Q: The target is an MBL fold hydrolase from unclassified Flavobacteriales: MMKIKSFTFNPFQENTYIIYNSKKECLIIDPGCYTNEEEKKLYDFVKKNKLNPIKIINTHCHIDHILGNQFVSKTWKIDLHIHINEIEQLNNSENIAKIYGLDEYKPSPKPTHFIRENQKIQLGSYNFKILFTPGHSPGHICLYNEVDNFIISGDVIFKNSIGRTDLPGGDYNTLINSITEKILPINESLKIYAGHGPSTILKDEKETNPFLK

The starting binder is a nanobody: EVQVVESGGGLVQPGGSLRLSCAASGFKPSYPPARYAWYRQAPGNQHERVAIIFPSGWTKYRDSVKGRFTISRDNAKNTGYLQMNSLKSEDTAVYYCATVGAQAGPKSKLGIYWGQGTQVTVSS

A model of the two together, with the target as the first chain:
Amino acid sequence: MMKIKSFTFNPFQENTYIIYNSKKECLIIDPGCYTNEEEKKLYDFVKKNKLNPIKIINTHCHIDHILGNQFVSKTWKIDLHIHINEIEQLNNSENIAKIYGLDEYKPSPKPTHFIRENQKIQLGSYNFKILFTPGHSPGHICLYNEVDNFIISGDVIFKNSIGRTDLPGGDYNTLINSITEKILPINESLKIYAGHGPSTILKDEKETNPFLK
Amino acid sequence: EVQVVESGGGLVQPGGSLRLSCAASGFKPSYPPARYAWYRQAPGNQHERVAIIFPSGWTKYRDSVKGRFTISRDNAKNTGYLQMNSLKSEDTAVYYCATVGAQAGPKSKLGIYWGQGTQVTVSS
Repeated sequence: MMKIKSFTFNPFQENTYIIYNSKKECLIIDPGCYTNEEEKKLYDFVKKNKLNPIKIINTHCHIDHILGNQFVSKTWKIDLHIHINEIEQLNNSENIAKIYGLDEYKPSPKPTHFIRENQKIQLGSYNFKILFTPGHSPGHICLYNEVDNFIISGDVIFKNSIGRTDLPGGDYNTLINSITEKILPINESLKIYAGHGPSTILKDEKETNPFLK
Repeated sequence: EVQVVESGGGLVQPGGSLRLSCAASGFKPSYPPARYAWYRQAPGNQHERVAIIFPSGWTKYRDSVKGRFTISRDNAKNTGYLQMNSLKSEDTAVYYCATVGAQAGPKSKLGIYWGQGTQVTVSS
């Protein structure tokens, strides 16, 4: 049985996800742990549950989603997977951290693998289909599990909102097209685990989200 | 167009208080600035960061102002504030507000916008 654990980390209140199976293999998605206390929380959860992390996946490489990449990479000796269109943002992350005043930022390792649209990521017998959903950032991806009908959506869609598009590399029309073409056609019972804020259901967002009407 | 405007500076005696405001406009209503920061520059000195506040409410202060200054934000008004108490002569400077989350453009490649500054003078 697959389980999802979330942590809210860093000054941007970013949601980090750990997805793990009964064999204790896990994916760590968008590790945002920044302080030593936050790193310890993540470490203790993995150790207490005897999990074996196998991959780091970033939905996108805005600073708040990558703050913990080095910690996770060094602690469990696992590699970073991103879409290639995020490489420029990742390579500029030290400058971005300085601008935001994140003086304790530990630079992310370089990615060893590039994730592609429609690729499948395996966690034992479970599969995640990669949806390419640019607009919030140029290489944003979502992880969609069809069988259990849930998505790790990063900063594409939030409860009653959508990802901002006014930062470098963002584009509103691109984001709306991504949502309309990739997210809205999915089964309406889709559980949405967002990069910020509470989880939501696609049916609710279709009815009430002001950006989707 | 994104604009940042500081206000609230002035002349005050040591031990006094001032409240600076940082009005940010031109952002879409659903996308407030990602952070507010206050910097100051005294004549002949480099800029120094005084305080910073993030969307979460998390703050960071320069050691010399801790306990005397409080940064806050009102997301509904797209406004940041710096409450300055127990002011000292060494606090005399032009205070600048910086925001992040503005549109990227030819003159702001990182989405940072600065105001014009507001003078704070602390003298007997």

Where do they meet?

A: The nanobody covers a helical stretch of the target bearing Ile99 and Tyr100, along with loops around Pro11, Asp103 and Arg164. Residues are numbered sequentially along each chain, not by an antibody scheme. Every structure and effect here comes from a model that predicts and rates the interface, so nothing is measured.

Q: The first step is G101I, in CDR3. Does the nanobody bind more or less avidly?

A: Less avidly, the prediction suggests. Binder Gly101 grazes target Arg164, Asp166 and Leu167, so there may be little room for a branched side chain. The variant cannot be placed reliably, which leaves that an inference. The starting design remains the running best.

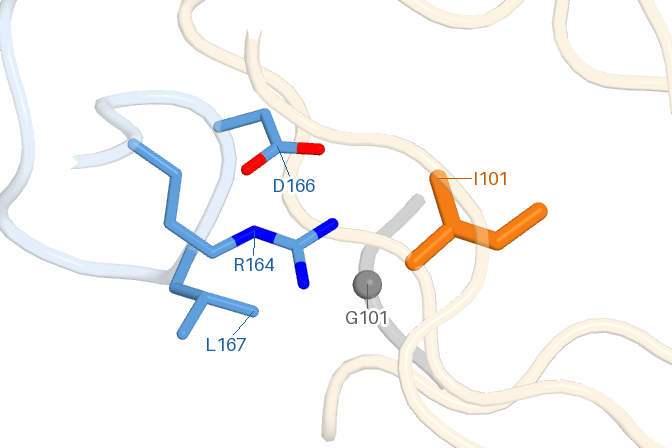
G101I is overlaid on the earlier pose, with the old residue gray, the new one orange, and target Arg164, Asp166 and Leu167 blue. Here and below, any dashes link polar atoms that lie close in one sampled model; the description keeps to bonds found in a majority of the models.

Q: True or false: S56D, in CDR2, would favor binding.

A: False; it is predicted to disfavor binding. Binder Ser56 hydrogen-bonds to the backbone of target Pro11 and rests against Gln13. Aspartate could not donate that bond, a plausible cause, though its own placement is uncertain. Serine stays.

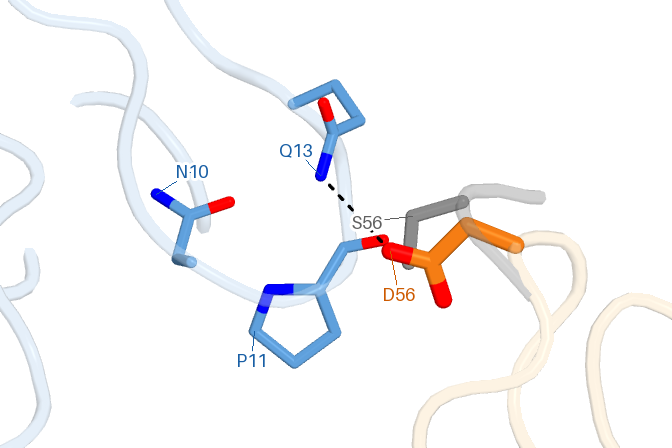
S56D is shown with target Asn10, Pro11 and Gln13.

Q: Explain what S56T/V100T/L110M does to binding.

A: It impairs predicted binding and is dropped. Besides altering binder Ser56, it changes CDR3's Val100 and Leu110, which lie against target Tyr100 and Ile99 respectively. No dependable arrangement emerges for the complex, and no single substitution can be blamed.

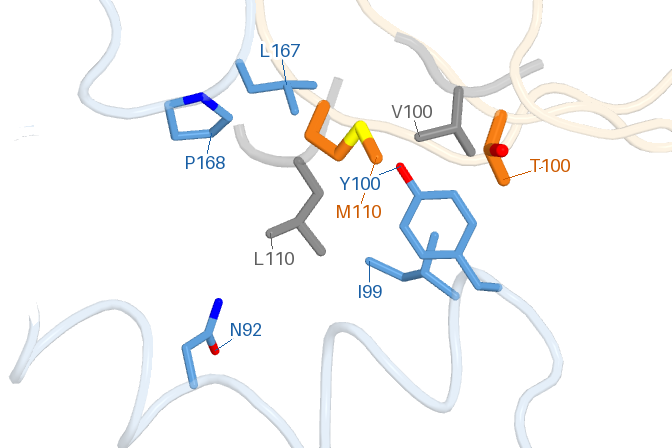
L110M and V100T appear with target Asn92, Ile99, Tyr100, Leu167 and Pro168.

Q: If S30I/R35M/S108K were made, would binding suffer?

A: No, modelled binding would improve greatly, making this the running best. In CDR3, Ser108 has no lasting contact, whereas lysine reaches the backbone of target Thr165 and Gly170 with hydrogen bonds and lies along Asp166 and Leu167. A long, positive side chain plausibly suits this acidic loop.

In CDR1, Met35 keeps arginine's contact with target Tyr100 but lacks its bond to the Ile99 backbone, and position 30 leaves target Phe211. Binder Ala104 and Leu110 also let go of target Pro168 and Ile99. The lysine is a tempting explanation, but this step does not isolate it.

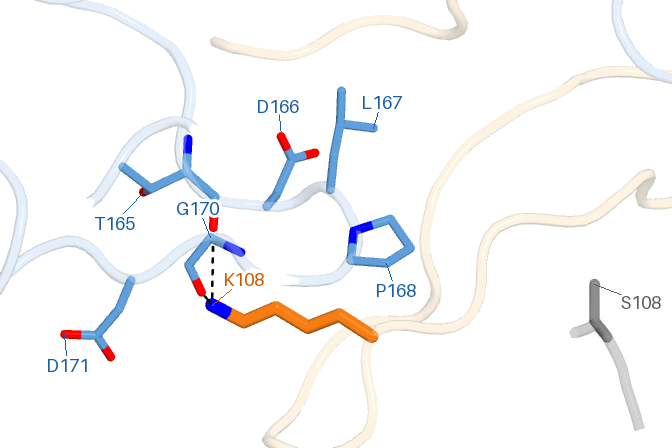
S108K is shown by target Thr165, Asp166, Leu167 and Gly170, with the old binder overlaid on the new pose.

Q: After A34F, in CDR1, is binding more or less avid?

A: More avid, by the prediction, and the substitution is kept. Binder Ala34 only brushes target Tyr100, while phenylalanine extends to target Arg164. The ring probably fills space that a methyl group leaves empty.

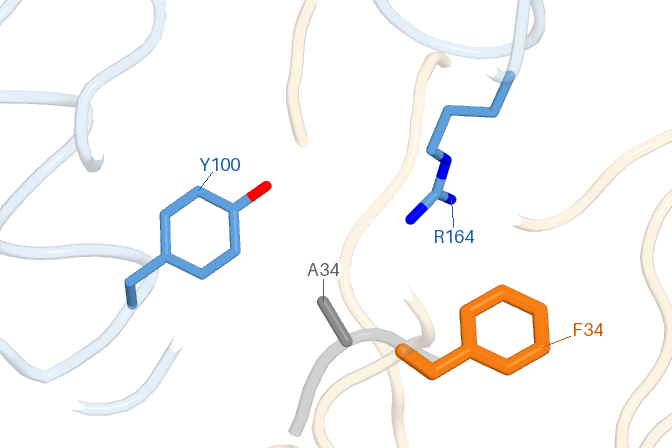
A34F is shown with target Tyr100 and Arg164.

Q: True or false: relative to the running best, K28T/I30G would favor binding.

A: True, as modelled, and both CDR1 substitutions carry forward. Binder Lys28 has no stable partner, but threonine sits against target Asp166 and hydrogen-bonds to it, a natural pairing of hydroxyl and carboxylate. Binder Phe34 also gains target Phe12. Position 30 makes no persistent contact either way, although glycine might help the loop settle.

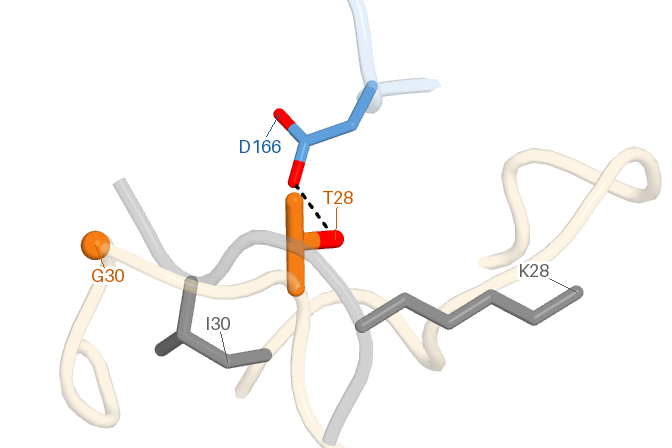
K28T and I30G appear with target Asp166, with the old binder overlaid on the new pose.

Q: What does P55K, in CDR2, do to binding?

A: It enhances computed binding and joins the running best. The contacts do not explain why: neither proline nor lysine engages the target steadily, and binder Phe54 loses its contact with target Leu102.

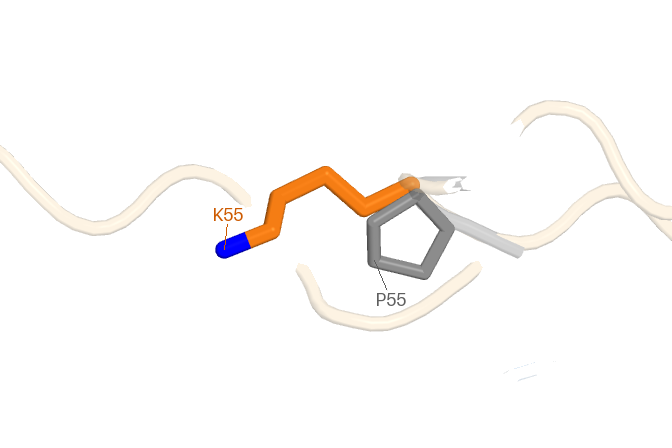
P55K is shown with no target residue near enough to draw.

Q: Would binding suffer with T28A?

A: Yes, it is expected to, so binder Thr28 stays. Alanine still touches target Asp166 but cannot make the side-chain hydrogen bond. Because this substitution comes alone, it supports the idea that the hydroxyl matters.

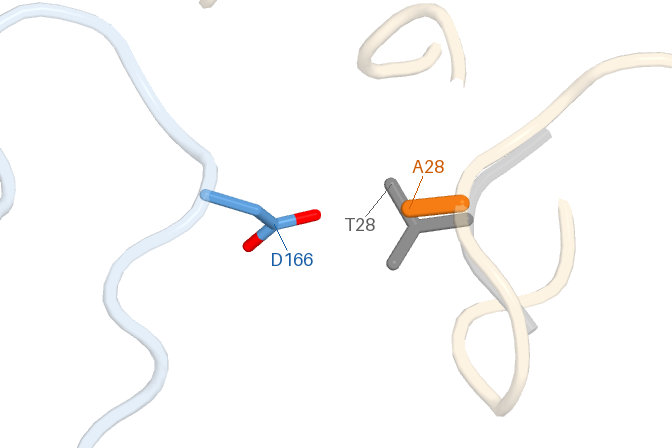
T28A is shown beside target Asp166.

Q: After K108W/I112M, both in CDR3, does the nanobody bind more or less avidly?

A: Far less avidly, according to the model, and neither is kept. In the running best, Lys108 lies against target Asp166 and Gly170 and bonds to the Gly170 backbone. Tryptophan covers target Asp166, Leu167 and Pro168, but without that bond or the charge. Binder position 112 skims target Ile99 either way, while binder Leu110 loses target Ile96. Bulk seems a poor replacement for lysine's polar tip, though the methionine may contribute.

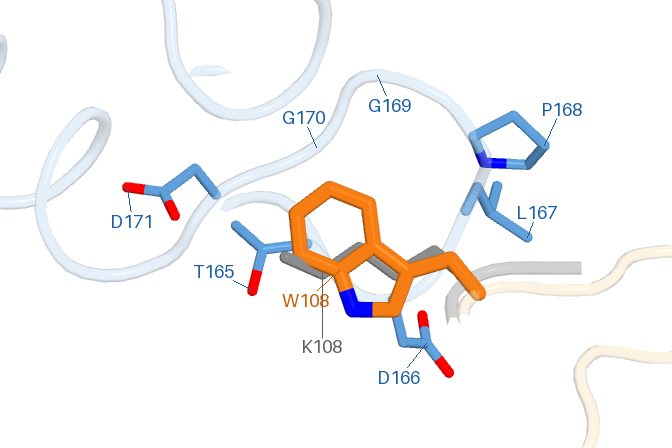
K108W is shown against the target loop from Thr165 to Asp171.

Q: True or false: K107E would favor binding.

A: False; predicted binding is about the same, and the running best keeps Lys107. Neither side chain at this CDR3 position holds on to the target, which probably explains why reversing the charge matters so little.

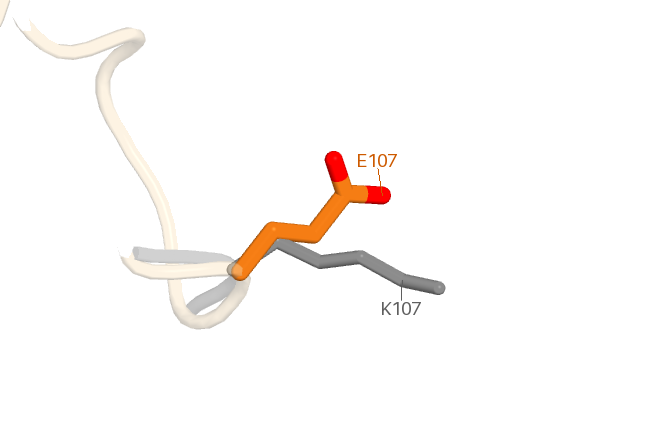
K107E is shown with no target residue within drawing range.

Q: Explain the effect of F54M/S56Q/K108T.

A: It impairs modelled binding and is set aside. Binder Met54 retains phenylalanine's contacts with target Pro11, Phe12 and Tyr100. Binder Gln56 touches target Phe12 and Gln13 but gives up the Pro11 backbone bond, and binder Thr108 touches target Asp166 and Leu167 without bonding to Gly170.

Elsewhere, framework Arg49 loses a hydrogen bond to the backbone of target Gly101, and binder Lys55 comes near the similarly charged target Arg164. Lost bonds and repulsion could both count, and the substitutions cannot be separated.

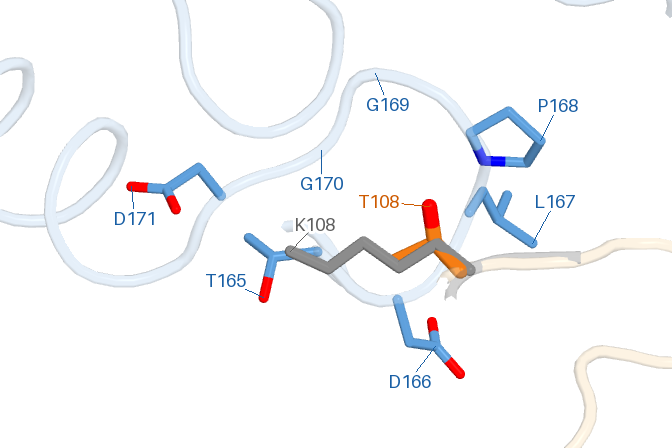
K108T is shown with the target loop that includes Asp166, Leu167 and Gly170.

Q: If F34V/W58S/K108R were made, would binding suffer?

A: Yes, severely in the prediction, so the running best stands. Binder Phe34 by now touches target Phe12, Tyr100, Arg164 and Leu167, of which valine retains only Tyr100. In CDR2, Trp58 rests on target Pro11 and Tyr34; serine loses Tyr34 but hydrogen-bonds to the target's Gln13 and Pro11 backbone. Binder Arg108 bonds to the backbone of target Thr165 and Gly170 and stays against Asp166.

Binder Ala102 gains target Leu167, but binder Thr28 and Arg49 lose their hydrogen bonds, and Lys55 again nears target Arg164. The new polar contacts may simply fail to repay the missing aromatic surface, though no substitution is isolated.

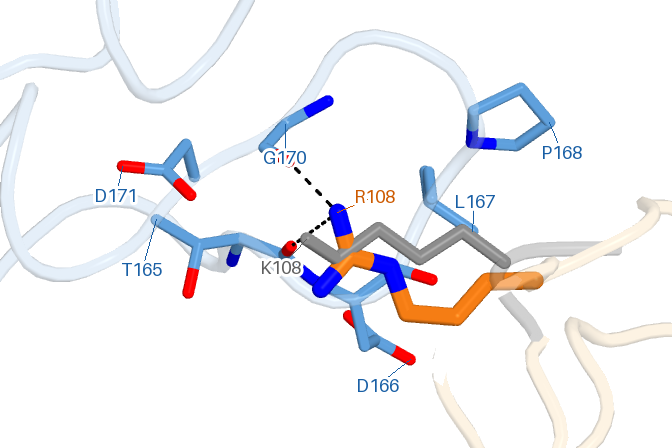
K108R is shown with target Thr165, Asp166, Gly170 and their neighbors.

Q: Is binding more or less avid after M35V/I52M/K109R?

A: More avid, the model suggests, and this becomes the running best. In CDR2, Ile52 only grazes target Tyr100 and Gly101, whereas flexible methionine settles against that glycine. Shortening binder Met35 to valine leaves just a light touch on target Tyr100, and binder position 109 stays at the fringe of target Asp166 and Pro168.

Meanwhile, binder Phe54 regains target Leu102, binder Leu110 regains target Ile99, and binder Lys60 forms a salt bridge with target Asp103. The benefit may come from a better overall fit.

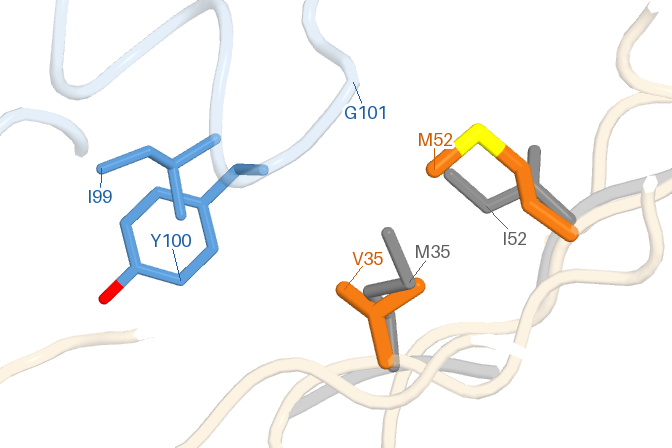
I52M and M35V appear with target Ile99, Tyr100 and Gly101.

Q: True or false: R109D, in CDR3, would favor binding.

A: False; computed binding is essentially unaffected, and Arg109 stays. Both side chains make only glancing contact with target Asp166 and Pro168, apparently too little for charge to matter.

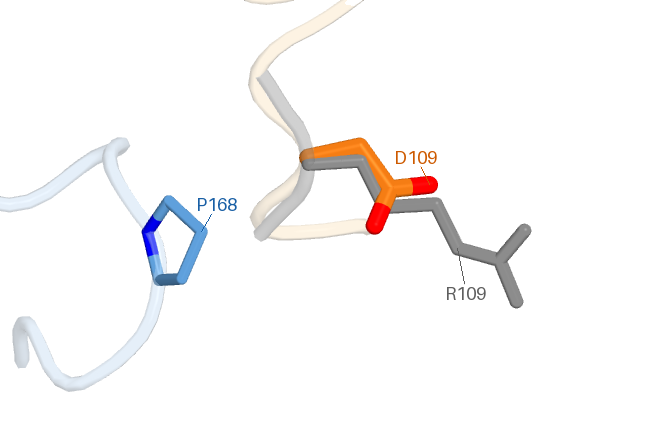
R109D is shown near target Pro168.

Q: What does V100L do to binding?

A: It impairs predicted binding, so valine stays. Both CDR3 side chains nestle against target Ile99 and Tyr100. With leucine, however, binder Phe54 loses target Tyr100 and binder Leu110 loses target Ile96, suggesting that the extra bulk disturbs the surrounding fit.

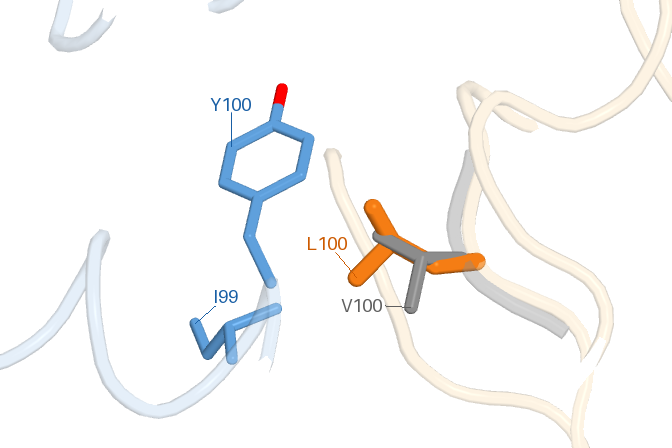
V100L is shown with target Ile99 and Tyr100.

Q: Which design comes out best overall?

A: The one combining K28T/S30G/A34F/R35V/I52M/P55K/S108K/K109R. It is predicted to bind far better than the start, with a confidently modelled interface. Its sequence is: EVQVVESGGGLVQPGGSLRLSCAASGFTPGYPPFVYAWYRQAPGNQHERVAMIFKSGWTKYRDSVKGRFTISRDNAKNTGYLQMNSLKSEDTAVYYCATVGAQAGPKKRLGIYWGQGTQVTVSS

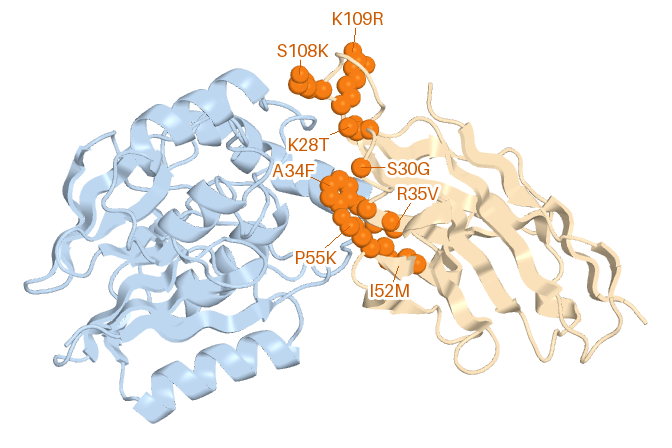
The final complex has the target in pale blue and the binder in pale orange, with side chains that differ from the start as orange spheres.

Q: What does this target want from a binder?

A: The predictions favor a closely fitted hydrophobic center. Aromatic binder residues Phe34, Phe54 and Trp58 together cover target Pro11, Phe12 and Tyr100, and binder Met52 meets target Gly101. The binder's aliphatic Val100, Leu110 and Ile112 line the helix around target Ile99.

Around that center, they favor well-placed polar groups: small hydroxyl side chains at binder 28 and 56 for target Asp166 and the Pro11 backbone, and positive charges at binder 49 and 60 for the acidic patch at target Asp103 and Glu104. Lysine is the best-supported choice at binder 108, although it is never changed alone and ends up only resting against target Asp166.

They disfavor extra bulk at binder 100 and 101, aspartate at 56, alanine at 28, and combinations that strip away the aromatic rings. Charge at the peripheral binder positions 107 and 109 makes little predicted difference.